# A nanobody against the S1 motif domain of exoribonuclease 2

The target is the S1 motif domain of Vibrio vulnificus exoribonuclease 2.

Target sequence: QTLFTGEIFDINRAGMRIRLLENGAAAFIPGSLIIDNKERIECNGDLGTVSIDKEVVYKLGDVLEVVLADVNQENRSLVAKPT

Starting nanobody, numbered sequentially along its chain: QVQLVESGGGSVQAGGSLRLSCAASGKTSSVFTYGWFRQAPGKEREGVAALGTRSGNTYYADSVKGRFTVSLDNAKNTVYLQMNSLKPEDTALYYCAARNRGTIDYLEPETYSYWGQGTQVTVSA

Here is the predicted structure of the unmutated complex.
């Protein structure tokens, strides 16, 4: 299980996008991989925040550790989840 | 909301050991990181050790590496700090802290939202 370091550069209603510092690749963290219960999460693109139970847990510019959830390498899209 | 109550502080001679406990209650399932911090008189609060609840990874200040161990008992929602080979410079008020943030700044106090009242550790020469 390889750890990567991602900087959040975009937040939308579906989740957050990160840039991997190790290789420059972009990855997506869907809200469902932040917490299993989607009712407790709010991803707010206007504020640039992700909240769980109305408490901000991520903001644009935050750096976090992730692992790649290798869903489909043929599409050149990467999915990651926080550790 | 997360409530944290520290215990286990006390006085010990240099070279001794203490184990601090931090009982967590409330919305503990949303906690990403538990941390231990300390503040000596006249100094800024500093990070000592932290534990990521999803990965189990631990992080330590250089000054305590090899001497302190942080751990979590999920069944009891209790975080421990085992402090071995204590030195007088470890004397401080020790705080347990928690955050719902998963960022890599594990030992930065400003990233933590929930704090205990602290437990005093005094190490005499």

Every structure and outcome here is a computed prediction, and none has been measured.

## The three CDR loops

Would you keep or drop a variant with Arg101Tyr and Tyr114Val in the binder's CDR3? The starting design has no reliable placement on the target, so neither original residue has known partners.

Result: Drop it; predicted binding suffers. The variant also lacks a dependable pose, so contacts cannot explain the loss. The starting design remains the template, the best design so far on which each variant is built.

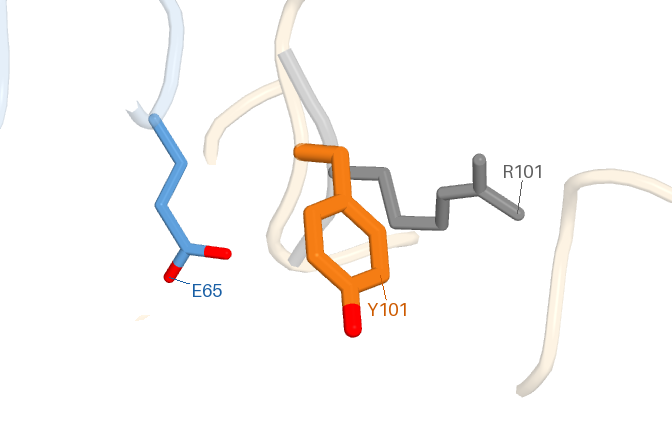
Arg101Tyr is shown with target Glu65, the old binder laid onto the new pose, with the old side chain gray, the new one orange and the target blue. Here and below, any dashes link polar atoms that lie close in one sampled model; the description keeps to bonds found in a majority of the models.

Suppose someone swaps in Lys27Arg in CDR1 and Arg54Gln in CDR2, where the original contacts are unknown. Is that an upgrade?

Result: No, the prediction is more of a wash, and the template stays. One mutation preserves a positive charge and the other removes one, but the pose remains uncertain.

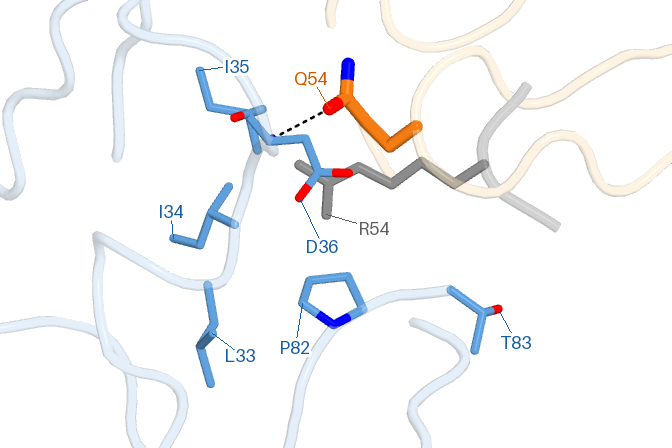
Arg54Gln is shown with target Leu33 through Asp36, Pro82 and Thr83.

May I ask whether Gly102Phe is bad news for binding? It adds a bulky ring at a CDR3 position with no established partner.

Result: Yes, it is predicted to be bad news and is discarded. No trustworthy contacts emerge, though the loop may need glycine's flexibility or small size.

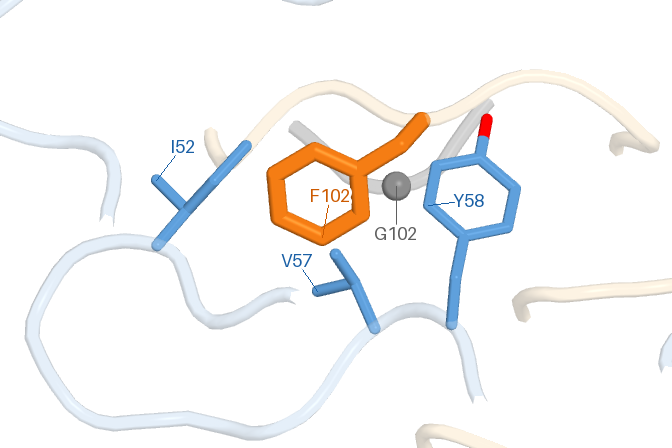
Gly102Phe is shown with target Ile52, Val57 and Tyr58, the old binder laid onto the new pose.

Would you keep or drop Ser29Lys in CDR1 with Arg101Ile in CDR3? Neither original residue can be placed against the target.

Result: Drop the pair; modelled binding weakens. A positive charge moves between loops, but without a reliable pose the cause is unclear.

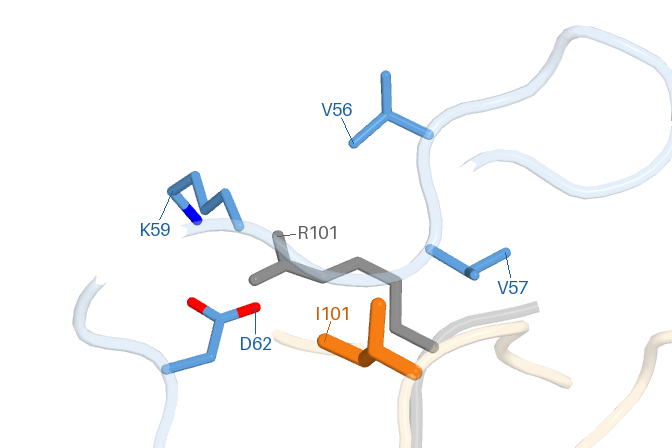
Arg101Ile is shown with target Val56, Val57, Lys59 and Asp62.

Suppose Arg54Ser in CDR2 and Tyr106Asn in CDR3 shorten two side chains whose partners are unknown. Is that an upgrade?

Result: No, a predicted downgrade, so the template stays. Shorter side chains may offer less contact surface, but the placement is too uncertain to tell.

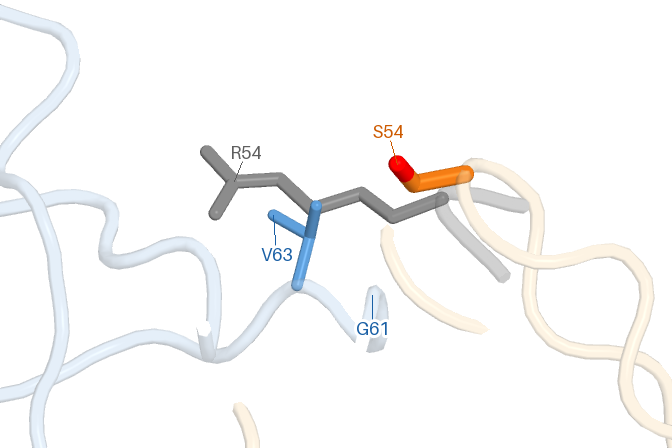
Arg54Ser is shown with target Gly61 and Val63, the old binder laid onto the new pose.

Is Arg54Ile on its own bad news for binding? This CDR2 arginine has no assignable contacts in the template.

Result: Yes, the prediction is bad news, and the variant is set aside, its pose unresolved. Since glutamine is tolerated here alongside Lys27Arg, the position may prefer a long polar side chain.

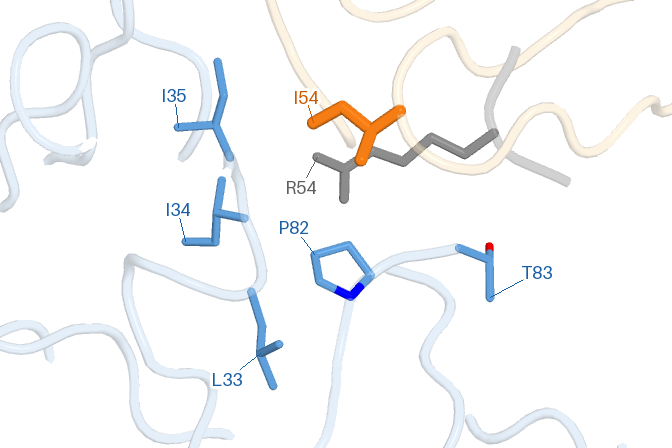
Arg54Ile is shown with target Leu33, Ile34, Ile35, Pro82 and Thr83.

## CDR1 and CDR3

Would you keep or drop Phe32Asp in CDR1 with Arg101Leu in CDR3? What the original residues touch is uncertain.

Result: Drop it; computed binding suffers. Both mutations shift the binder's charge in the negative direction, but no dependable pose shows whether that matters.

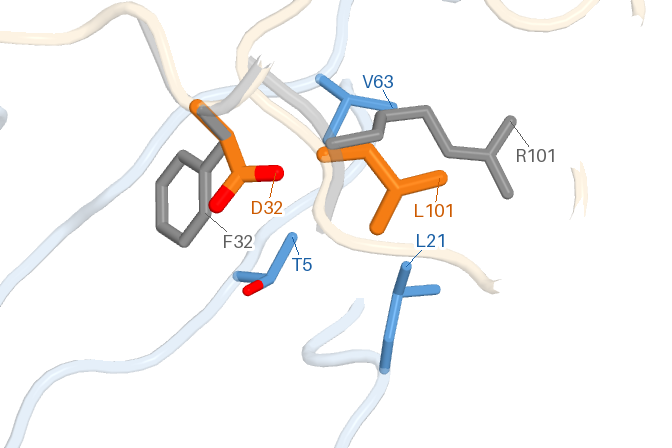
Phe32Asp and Arg101Leu are shown with target Thr5, Leu21 and Val63, the old binder laid onto the new pose.

Suppose Ser29Leu replaces a CDR1 serine that has no known partner. Is that an upgrade?

Result: No, predicted binding is about the same, and the template keeps serine. The added hydrophobic bulk does not settle the pose.

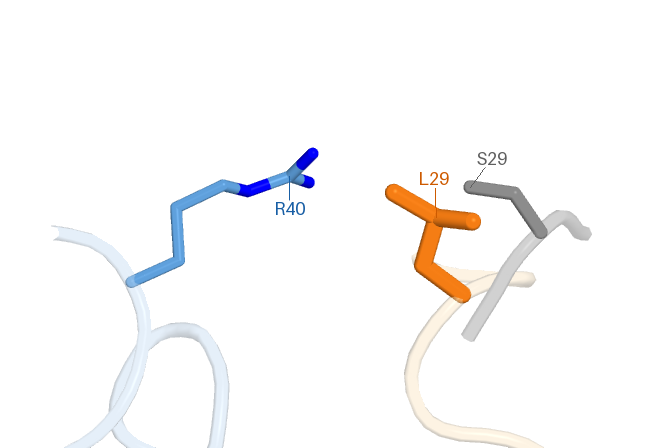
Ser29Leu is shown with target Arg40.

May I ask whether Lys27Leu in CDR1 with Asn100Asp in CDR3 is bad news? Neither original residue has established contacts.

Result: Yes, it is bad news for predicted binding, and both are discarded. The pair removes a positive charge and adds a negative one, but the uncertain pose leaves the loss unexplained.

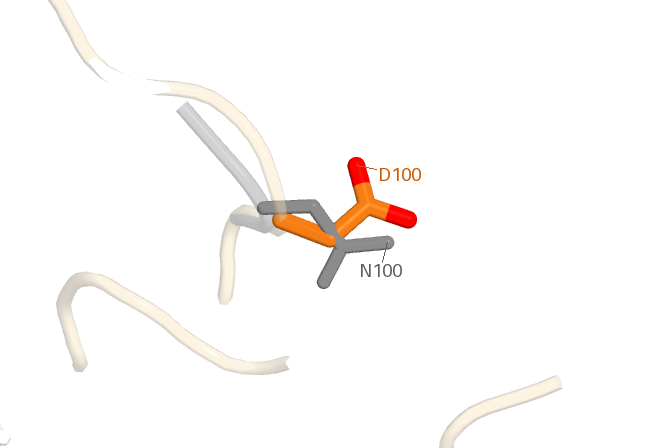
Asn100Asp is shown with the old binder laid onto the new pose and no target residue near enough to draw.

Would you keep or drop Phe32Leu? It replaces a CDR1 aromatic ring, whose partners are unknown, with a branched aliphatic side chain.

Result: Keep it; predicted binding improves, and this variant becomes the template. The binder now has a credible pose, with its Leu32 resting against target Val57. Leucine probably fits this hydrophobic spot more easily than the larger, flat ring.

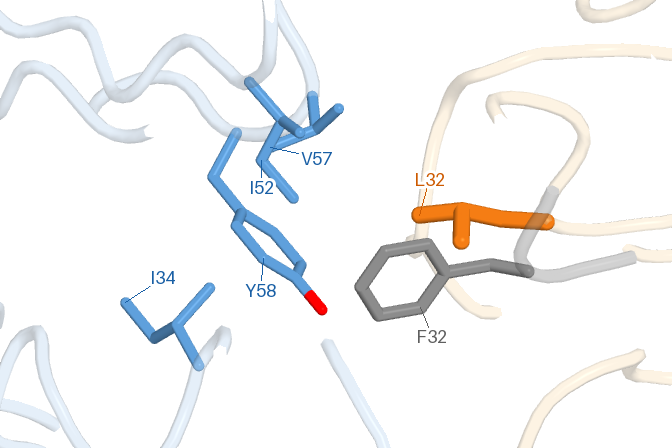
Phe32Leu is shown with target Ile34, Ile52, Val57 and Tyr58.

Suppose someone swaps in Leu32Pro, replacing the leucine that lies against target Val57. Is that an upgrade?

Result: No, a large predicted downgrade, so leucine stays. The binder loses its defined placement. Proline has less reach and restricts the backbone, which may disrupt both the contact and the shape of CDR1.

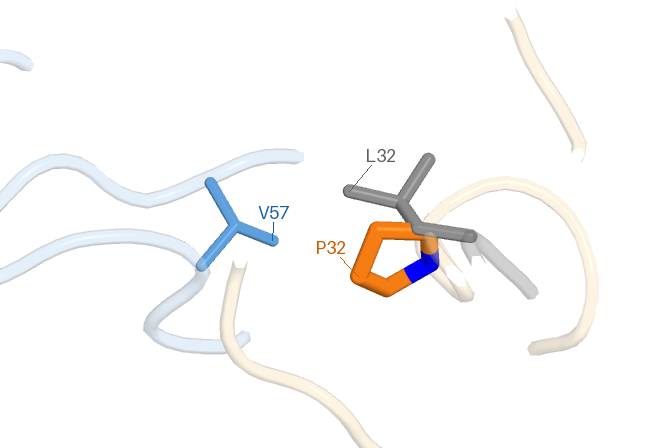
Leu32Pro is shown with target Val57.

Is Thr33Ala in CDR1 with Asp105Glu in CDR3 bad news for binding? Neither original residue touches the target consistently.

Result: No, it is very good news: predicted binding improves greatly, and both mutations join the template. Neither new residue makes steady contact either. Elsewhere, binder Lys27 gains packing and a salt bridge with target Glu55, and binder Ser29 gains a hydrogen bond to target Asp53. Meanwhile, binder Ile104 loses its backbone hydrogen bond with target Val63, and binder Tyr106 its hydrogen bond to target Glu65. The effect is probably indirect, through loop shape, and cannot be credited to either mutation alone.

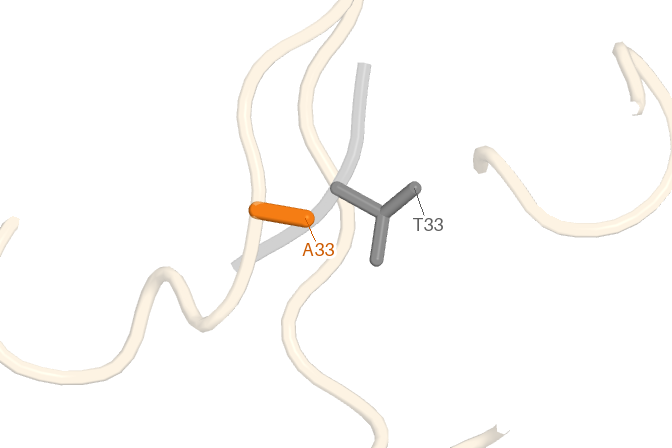
Thr33Ala is shown with no target residue near enough to draw.

Would you keep or drop Leu32Trp with Arg101Ile? Binder Leu32 sits against target Val57 and Tyr58. Binder Arg101 lies along target Val57 and Lys59, close to that lysine's like charge, and forms a salt bridge with target Asp62.

Result: Drop it; predicted binding suffers badly, and the pose becomes unreliable. Tryptophan may crowd a spot that suits leucine, while isoleucine cannot form the salt bridge. Either or both could be responsible.

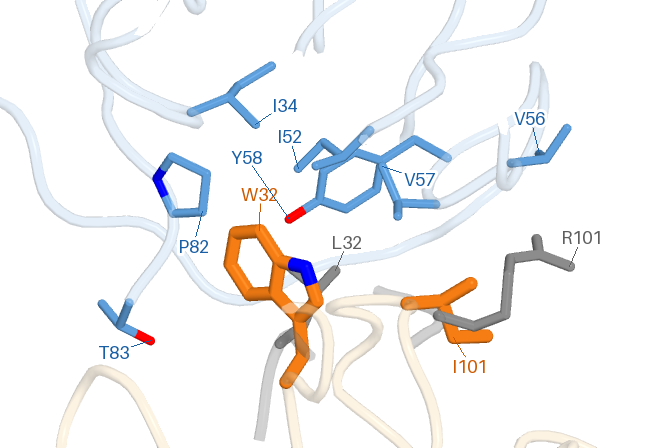
Leu32Trp and Arg101Ile are shown with target residues including Ile34, Ile52, Val57 and Tyr58.

## The loops along the target's strands and C-terminal end

Suppose someone swaps in Ser30Met and Arg54His. Binder Ser30 touches target Ile52 and Glu55. Binder Arg54 rests on target Ile34 and Pro82, hydrogen-bonds to that isoleucine's backbone, and makes a backbone hydrogen bond to target Lys81. Is the swap an upgrade?

Result: No, a steep predicted downgrade, and the template stays. No dependable pose remains. Methionine may be too large for serine's place, and histidine may lack arginine's reach, but their effects cannot be separated.

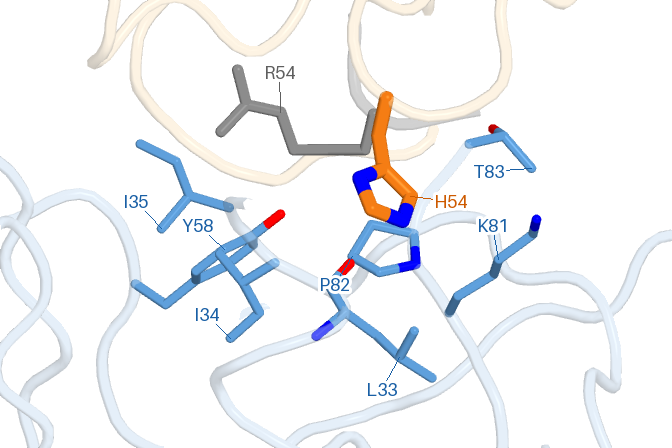
Arg54His is shown with target residues including Ile34, Lys81, Pro82 and Thr83.

May I ask whether Gly52Tyr in CDR2 with Thr103Met in CDR3 is bad news? Binder Gly52 only grazes target Thr83, and binder Thr103 brushes target Val63, Leu64 and Glu65.

Result: Yes, it is bad news for modelled binding, and neither is kept. Binder Tyr52 lies against target Thr83 and hydrogen-bonds to its backbone, while binder Met103 meets target Asp62.

The pose also shifts. Binder Arg101 gains contact with target Val56 and a hydrogen bond to the backbone of target Val57, and binder Ile104 regains its backbone bond with target Val63. In CDR1, however, Lys27 and Ser30 lose their packing against target Glu55 and Ile52 respectively, and Ser29 loses its hydrogen bond to target Asp53. The added bulk may reposition the binder at a cost to CDR1 that outweighs the gains.

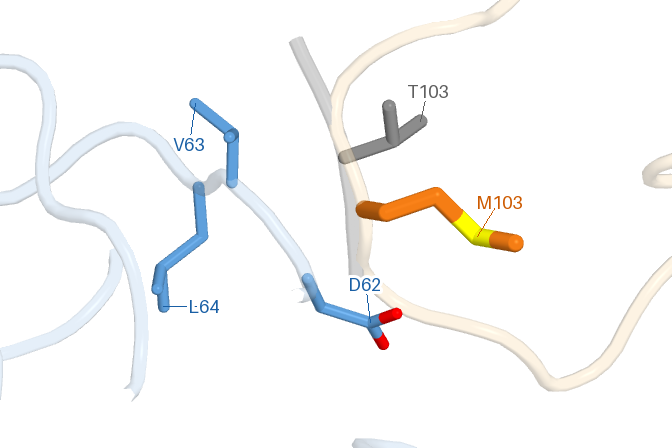
Thr103Met is shown with target Asp62, Val63 and Leu64.

Would you keep or drop Gly102Glu with Tyr106Trp in CDR3? Binder Gly102 hydrogen-bonds backbone to backbone with target Val57. Binder Tyr106 leans on target Glu65 and hydrogen-bonds to target Thr83.

Result: Drop it; predicted binding falls sharply, and the placement becomes uncertain. A side chain at binder position 102 may hinder the backbone's approach, consistent with Gly102Phe. Tryptophan is also bulkier than tyrosine and lacks its hydroxyl, so either mutation could contribute.

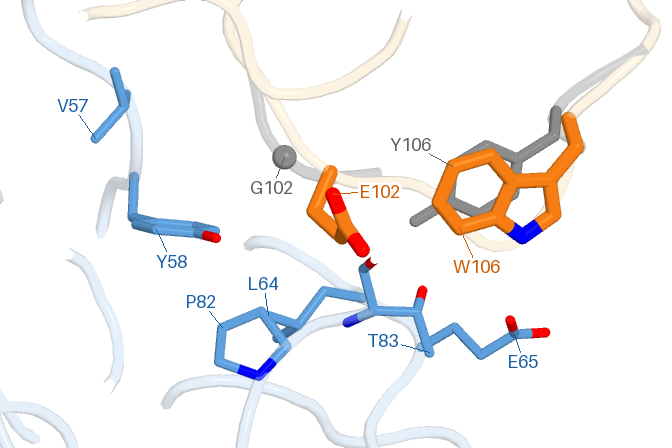
Gly102Glu and Tyr106Trp are shown with target residues including Val57, Glu65 and Thr83, the variant laid onto the template's pose.

## The whole interface

The best design carries Phe32Leu, Thr33Ala and Asp105Glu. It is predicted to bind far better than the starting nanobody, with a confidently modelled interface.

Final sequence: QVQLVESGGGSVQAGGSLRLSCAASGKTSSVLAYGWFRQAPGKEREGVAALGTRSGNTYYADSVKGRFTVSLDNAKNTVYLQMNSLKPEDTALYYCAARNRGTIEYLEPETYSYWGQGTQVTVSA

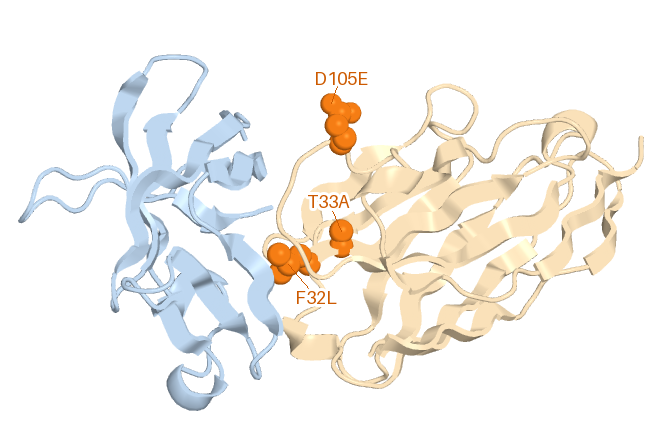
The whole final complex is shown with the target pale blue, the binder pale orange, and binder Leu32, Ala33 and Glu105 as orange spheres.

In CDR1, the predictions favor a medium-sized aliphatic side chain at position 32, against target Val57 and Tyr58. Leucine there is the only improvement traced to a single mutation. Nearby, the binder offers positive Lys27 to target Glu55, and small polar Ser29 and Ser30 to the target's Ile52 to Glu55 stretch.

In CDR2, they favor a long polar residue at position 54, where arginine reaches target Ile34 and Pro82. The binder's polar Ser55, Asn57 and Tyr59 gather around target Thr83, with the tyrosine also bonding to target Glu65, although no variant tests these positions.

In CDR3, the favored design has Arg101 paired with target Asp62, Gly102 against the backbone of target Val57, hydrophobic Ile104 along target Val63 to Glu65, and Tyr106 reaching target Glu65 and Thr83. Binder Ala33 and Glu105 are favored as a pair, apparently as indirect support.

The predictions argue against proline at binder position 32, isoleucine at 54 and phenylalanine at 102. Less directly, because the evidence comes from paired mutations, they discourage replacing binder Arg101 or Tyr106, or adding bulk that trades CDR1's contacts for new ones elsewhere.